# Tuning a minibinder against a nuclear transport factor 2 family protein

The target is a nuclear transport factor 2 family protein from Hyphomicrobiales.

Target sequence: MPMFEDQIWRSEERLWLEGPAAYGELLHELCVMVFPAPVGILQGDAIIESLRGVPRWQGVTMTDKLLREPNSDTAMLAYKAEGRRQGSPPYHAYCSSSYVRRGDRWQMTHHQQTPAG

Starting binder: SEEFKIYRRIFDLVTKSGIITEEELEKATDKLLRKKAKKALKEKPTKEELKIFHKYVVLFGIQGGLPYADKMERLAEIMLEEAPD

All structures, and all judgments of whether a change helps or hurts binding, are computed rather than measured.

## 1. F60N, Q63R, A69I

Binder F60 rests on target V54, and A69 bonds through its backbone to target S88. Q63 hydrogen-bonds to target S50, R56 and W57 and lies against L51. Were the binder to take on these changes, the predicted result would be improved binding, so this mutant becomes the current lead.

N60 only grazes the target, but I69 meets target R85, and R63 reaches target Y23 and F35 while keeping the S50 bond. The added reach may outweigh placing a positive charge near target R56.

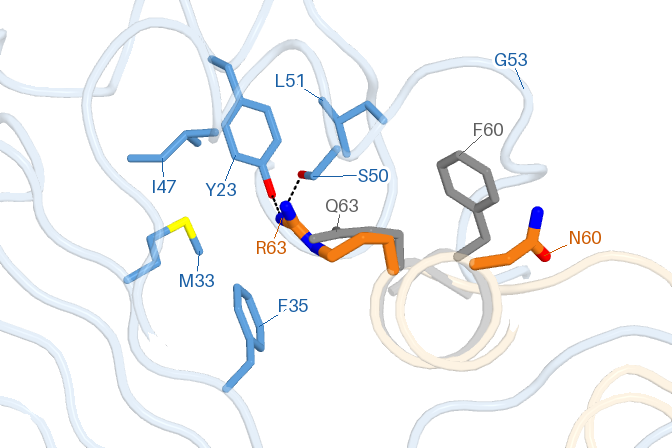
Q63R and F60N near target Y23, F35, S50 and G53, with old side chains gray, new ones orange and target residues blue. Throughout, dashed lines are the polar contacts of just the one model drawn; the discussion ignores those that don't recur across predictions.

## 2. E26K, L66M

Binder E26 has no steady target contact, while L66 leans on target P55. My guess from the modelling is that this pair strengthens binding, and it joins the current lead.

K26 stays clear of the target and M66 only brushes P55, so the contacts don't explain the gain.

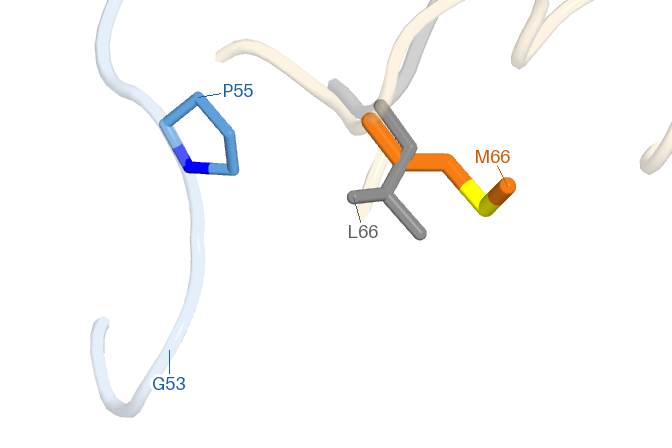
L66M beside target G53 and P55.

## 3. V58M, L59H, D70Y

Binder V58 sits on target P38 and V39, L59 on target V39 and S50, and D70 hydrogen-bonds to target S88. What happens to predicted binding is that it drops sharply, and the current lead stands.

No reliable pose emerges. Disturbing a hydrophobic patch and a polar anchor together may be too much.

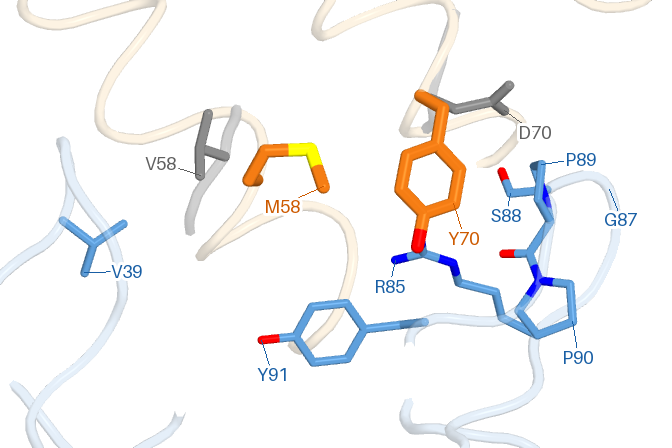
D70Y and V58M, with the mutant laid onto the earlier design's pose, near target V39, S88 and P89.

## 4. L59F, G65F, Y68K

Binder L59 covers target V39 and S50, G65 makes a backbone-to-backbone bond with target P55, and Y68 rests on target G87. The prediction: a much worse binder, which is set aside.

Its placement is uncertain. Glycine permits tight loop geometry that phenylalanine may not, though the other changes could also be responsible.

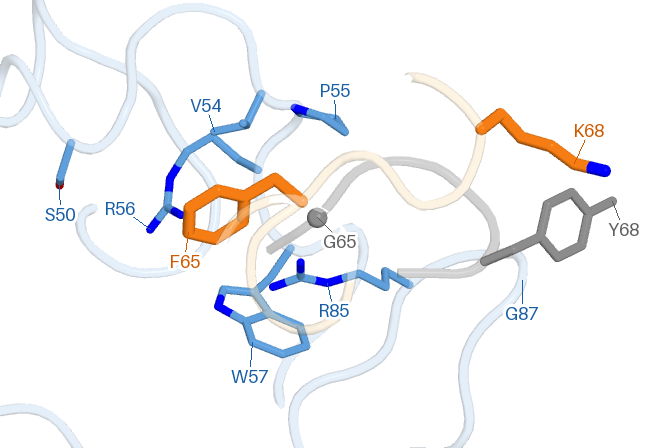
G65F and Y68K near target P55, R85 and G87.

## 5. L59I, R63V, M66Q

Binder L59 touches target V39 and S50, R63 bonds to target Y23 and S50, and M66 grazes target P55. Were the binder to adopt all three changes, the modelled result would be a large loss of binding, so none is kept.

I59 retains leucine's contacts and Q66 settles on target P55. Suspicion falls on V63, which touches target L51 and V54 but gives up arginine's reach and side-chain bonds.

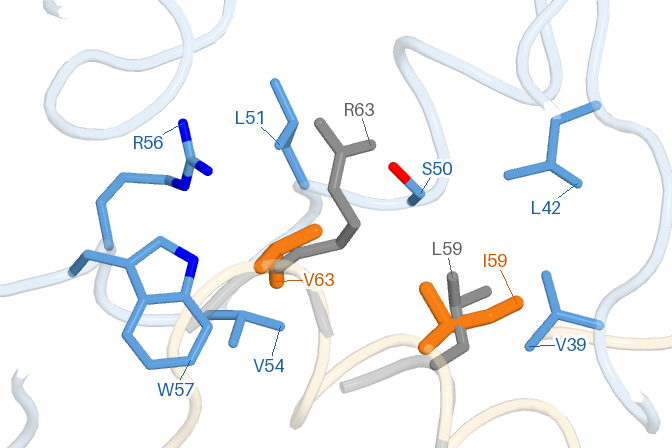
R63V and L59I among target V39, S50, L51 and V54.

## 6. L59I, R63V, D70P

The same changes at 59 and 63 now accompany replacement of binder D70, which bonds to target S88. My guess from the prediction is that this greatly weakens binding, leaving the current lead in place.

This time there is no trustworthy pose. Proline lacks both a carboxylate and a backbone NH, so the S88 anchor probably suffers too.

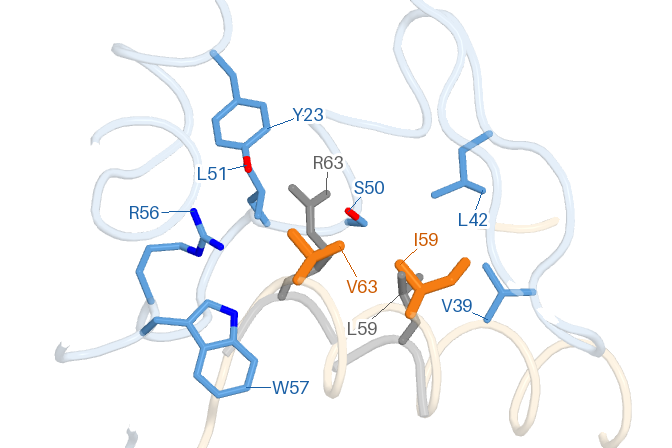
R63V and L59I near target Y23, V39, S50 and L51.

## 7. K55F, L59F, I62W

Binder K55 lies on target P38, L59 on target V39 and S50, and I62 on target F35 and V39. Computed binding falls steeply, and the mutant is dropped.

The model cannot place it with confidence. Three large aromatics on one helical face may overcrowd the interface.

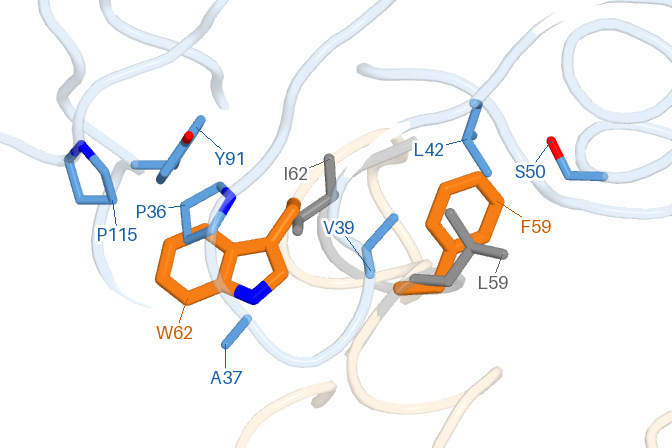
I62W and L59F near target P36, V39, L42 and Y91.

## 8. F4L, S17N, I62M

Binder F4 and S17 have no steady target contacts in the current lead, while I62 touches target F35 and V39. The prediction: a better binder, which becomes the current lead.

M62 keeps both contacts, adds target P36 and Y91, and bonds through its backbone to target Q113. L4 meets target E49 and S50, while N17 stays away. Nearby, binder L59 shifts onto target F35 and L42, and R63 lets go of target Y23 and F35. Flexible methionine plausibly fills this site better, though L4 may share the credit.

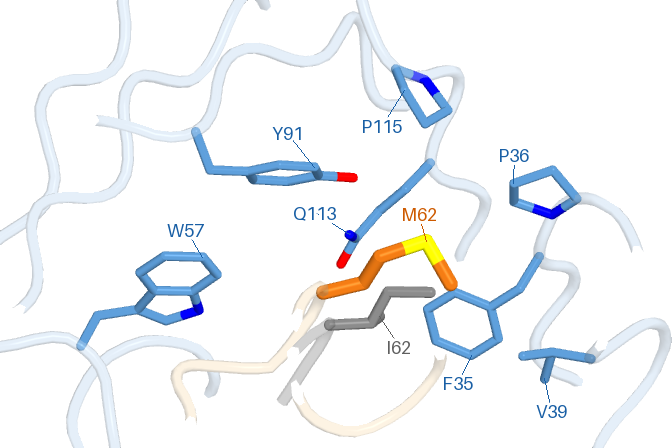
I62M among target F35, P36, V39, Y91 and Q113.

## 9. N60H, G61F, M62F

Binder N60 touches target V54, G61 bonds through its backbone to target R85, and M62 spans target F35, P36, V39 and Y91. Were the binder to take these on, the expected result would be weaker binding, so the current lead holds.

H60 keeps its contact, and F61 adds packing against target R85 and Y91. F62 reaches target P115 but loses V39 and the Q113 bond, suggesting that a rigid ring fits less well.

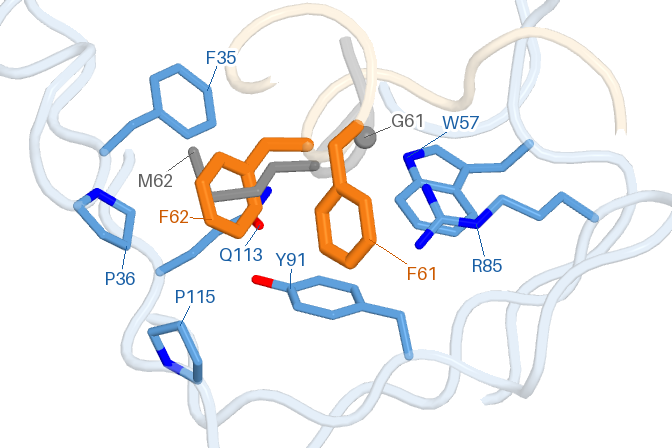
M62F and G61F near target F35, R85, Y91 and P115.

## 10. G65E, P67N

Binder G65 bonds to the backbone of target P55, and P67 rests on target Q86. My guess from the model is that these changes weaken binding severely, and both are discarded.

No dependable pose is found. Glycine and proline have unusual backbone preferences, so replacing both probably reshapes the loop.

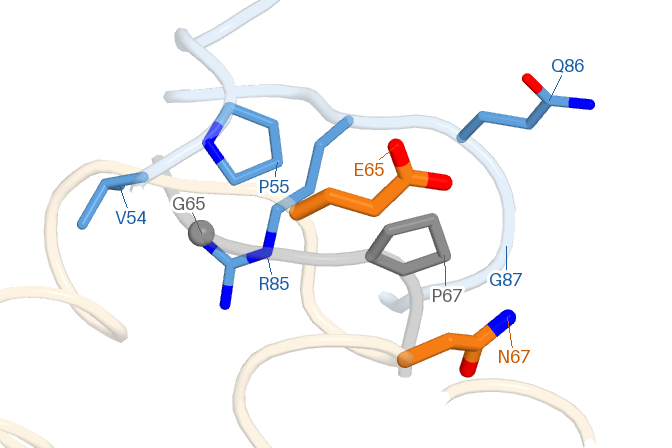
G65E and P67N near target P55 and Q86.

## 11. K55R, R63M

Binder K55 lies across target P38 and V39, while R63 bonds to target S50 and the backbone of I47. What happens to predicted binding is that it goes far down, so the current lead stays.

R55 gains bonds to the backbone of target P38 and V39. M63 still touches target L51 but loses both of arginine's side-chain bonds, a likely part of the cost.

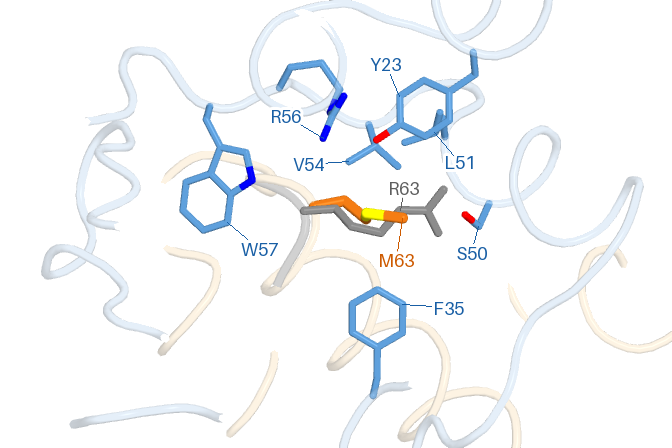
R63M near target S50, L51 and R56.

## 12. S1D, K55Q, L59A

Binder S1 has no steady contact, K55 touches target P38 and V39, and L59 nestles against target F35, V39 and L42. The prediction: a far worse binder, not carried forward.

The pose is unreliable. Alanine is probably too small to cover leucine's hydrophobic patch, although Q55 may contribute.

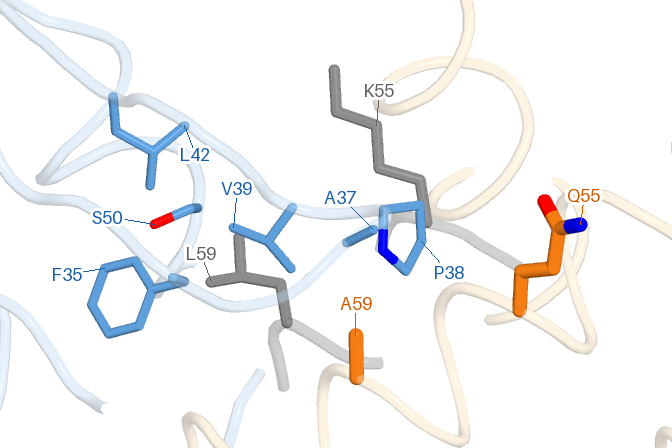
L59A and K55Q near target F35, P38, V39 and L42.

## 13. R63L, D70L

Binder R63 bonds to target I47 and S50, and D70 to target S88. Were both to become leucine, the modelled result would be a loss of binding, so neither change is retained.

L63 packs against target S50 and L51, while L70 only skims target R85, S88 and P89. Hydrophobic contact apparently fails to repay the lost hydrogen bonds.

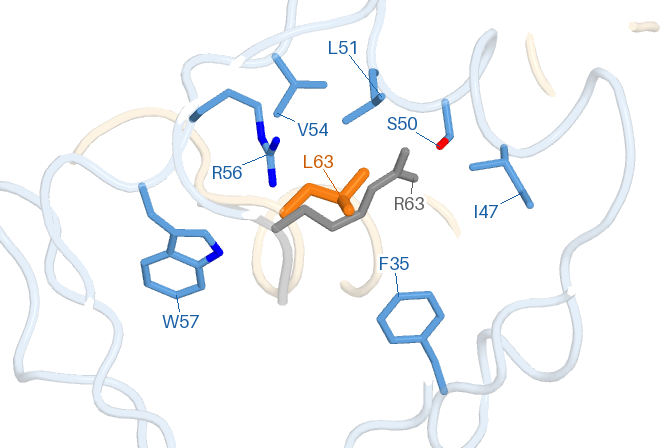
R63L near target I47, S50 and L51.

## 14. M62I, P67H, Y68H

Binder M62 reaches target Y91 and Q113, P67 rests on target Q86, and Y68 bonds to that residue's backbone. My guess from the computation is that this trio weakens binding greatly, and the current lead remains.

H67 still touches target Q86, but H68 bonds to target G87 instead. I62 loses target Y91 and Q113. Either the shorter side chain or the altered loop could account for the drop.

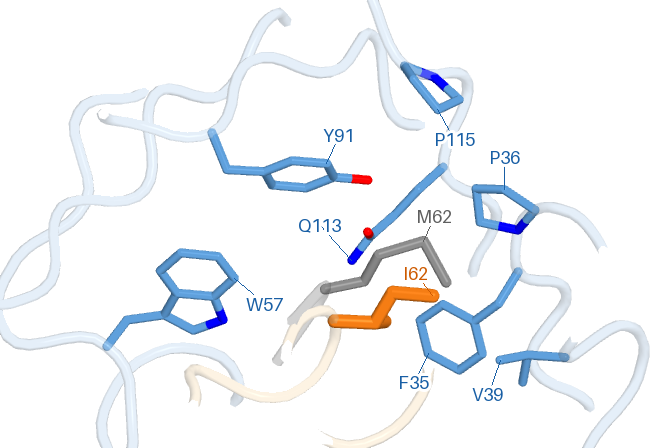
M62I near target F35, V39, Y91 and Q113.

## 15. N60R, G61W, M62S

Binder N60 touches target V54, G61 bonds to target R85, and M62 fills the site between target F35 and Y91. Predicted binding goes down a long way, and the mutant is passed over.

R60 bonds to the backbone of target R52, and W61 packs against target R85 and Y91. S62, however, touches only target F35, and the neighboring gains seem unable to offset that underfilled site.

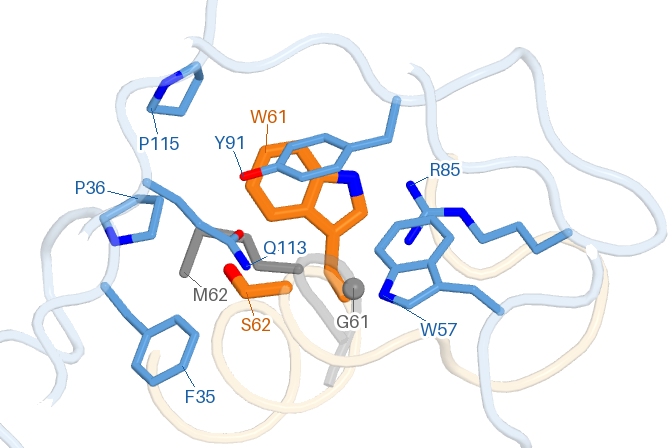
M62S and G61W near target F35, R85 and Y91.

## 16. N60K, M62I

Binder N60 rests on target V54, and M62 contacts target F35, P36, V39, Y91 and Q113. The computed verdict: a much worse binder, so the current lead is unchanged.

K60 adds a bond to the backbone of target R52, but I62 keeps only target F35 and V39. Again, methionine's reach appears to matter.

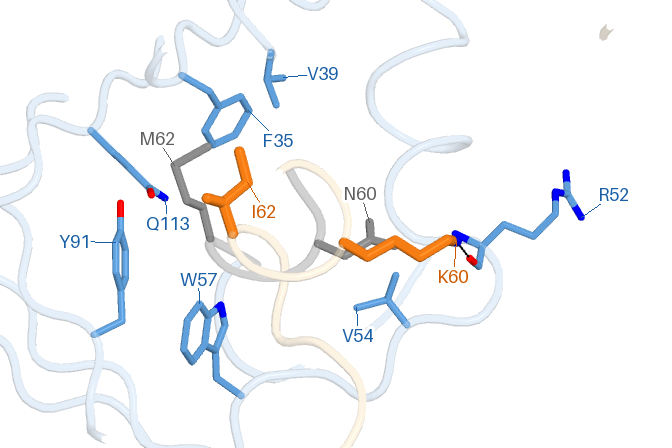
M62I and N60K near target F35, V39, R52 and V54.

## 17. V58I, I69F, D70N

Binder V58 touches target P38 and V39, I69 lies on target R85, and D70 grips target S88 through side chain and backbone. Were the binder to accept these changes, the predicted result would be a large loss, so they are left behind.

F69 preserves isoleucine's contacts, but I58 loses target V39 and N70 keeps only the backbone bond. Even conservative swaps seem to upset the fit here.

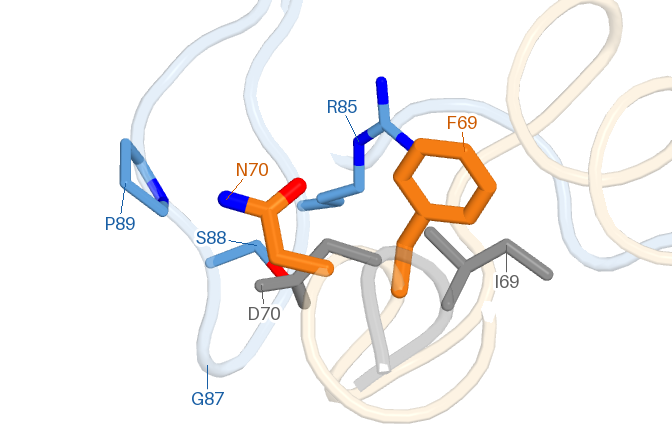
D70N and I69F near target R85, S88 and P89.

## 18. G61I, R63W, M66F

Binder G61 bonds to target R85, R63 to target I47 and S50, and M66 brushes target P55 and Q86. My guess from the model is that this combination weakens binding, and it is not adopted.

W63 keeps the S50 bond and packs broadly against target Y23, M33, F35, I47 and L51, while F66 only grazes target P55. But I61 loses the R85 bond and binder M62 loses target V39 and Q113, so the added bulk may unseat the helix.

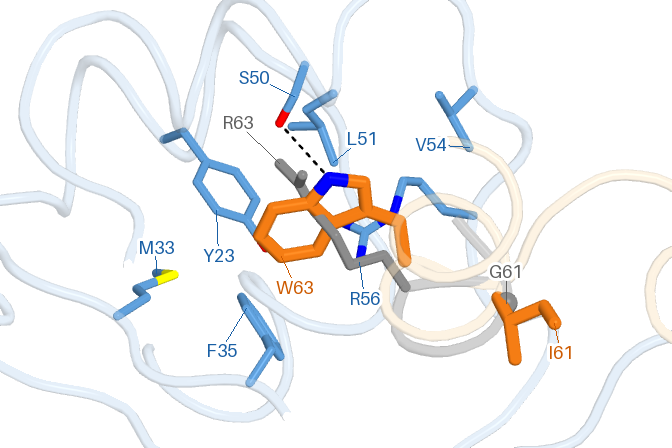
R63W and G61I near target Y23, M33, F35 and L51.

## What the target wants

The best design is mutant 8, carrying F4L, S17N, E26K, F60N, I62M, Q63R, L66M and A69I. It is predicted to bind far better than the start, with a confidently modelled interface.

Final binder: SEELKIYRRIFDLVTKNGIITEEELKKATDKLLRKKAKKALKEKPTKEELKIFHKYVVLNGMRGGMPYIDKMERLAEIMLEEAPD

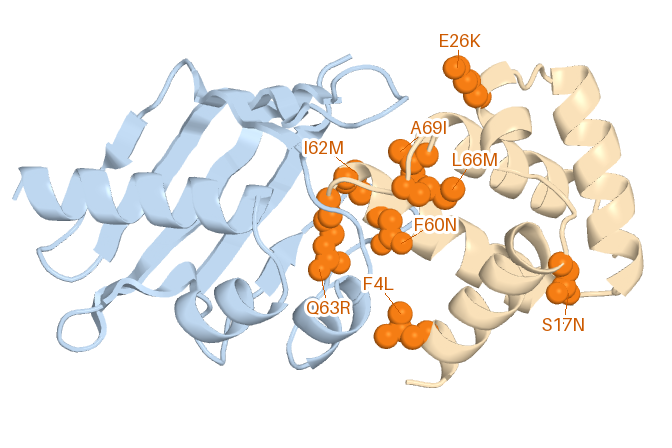
The final complex, with the target pale blue, the binder pale orange and side chains that differ from the start as orange spheres.

Every mutant combines changes, so preferences at single positions are inferences. The predictions favor medium-sized aliphatic side chains on the binder's fourth helix: V58 and L59 around target V39, and a long, flexible M62 between target F35 and Y91. Binder K55 flanks this patch at target P38. At 63 they favor arginine, which combines reach with hydrogen bonds to target I47 and S50.

They also favor keeping binder G61, G65, P67 and Y68, which hold the helix end and loop against target R85, P55 and Q86, followed by I69 on target R85 and aspartate at 70 for target S88. The things to avoid are crowding the helix with aromatics, shrinking 59 or 62, reshaping the loop, and trading the side-chain hydrogen bonds at 63 and 70 for hydrophobic contact alone.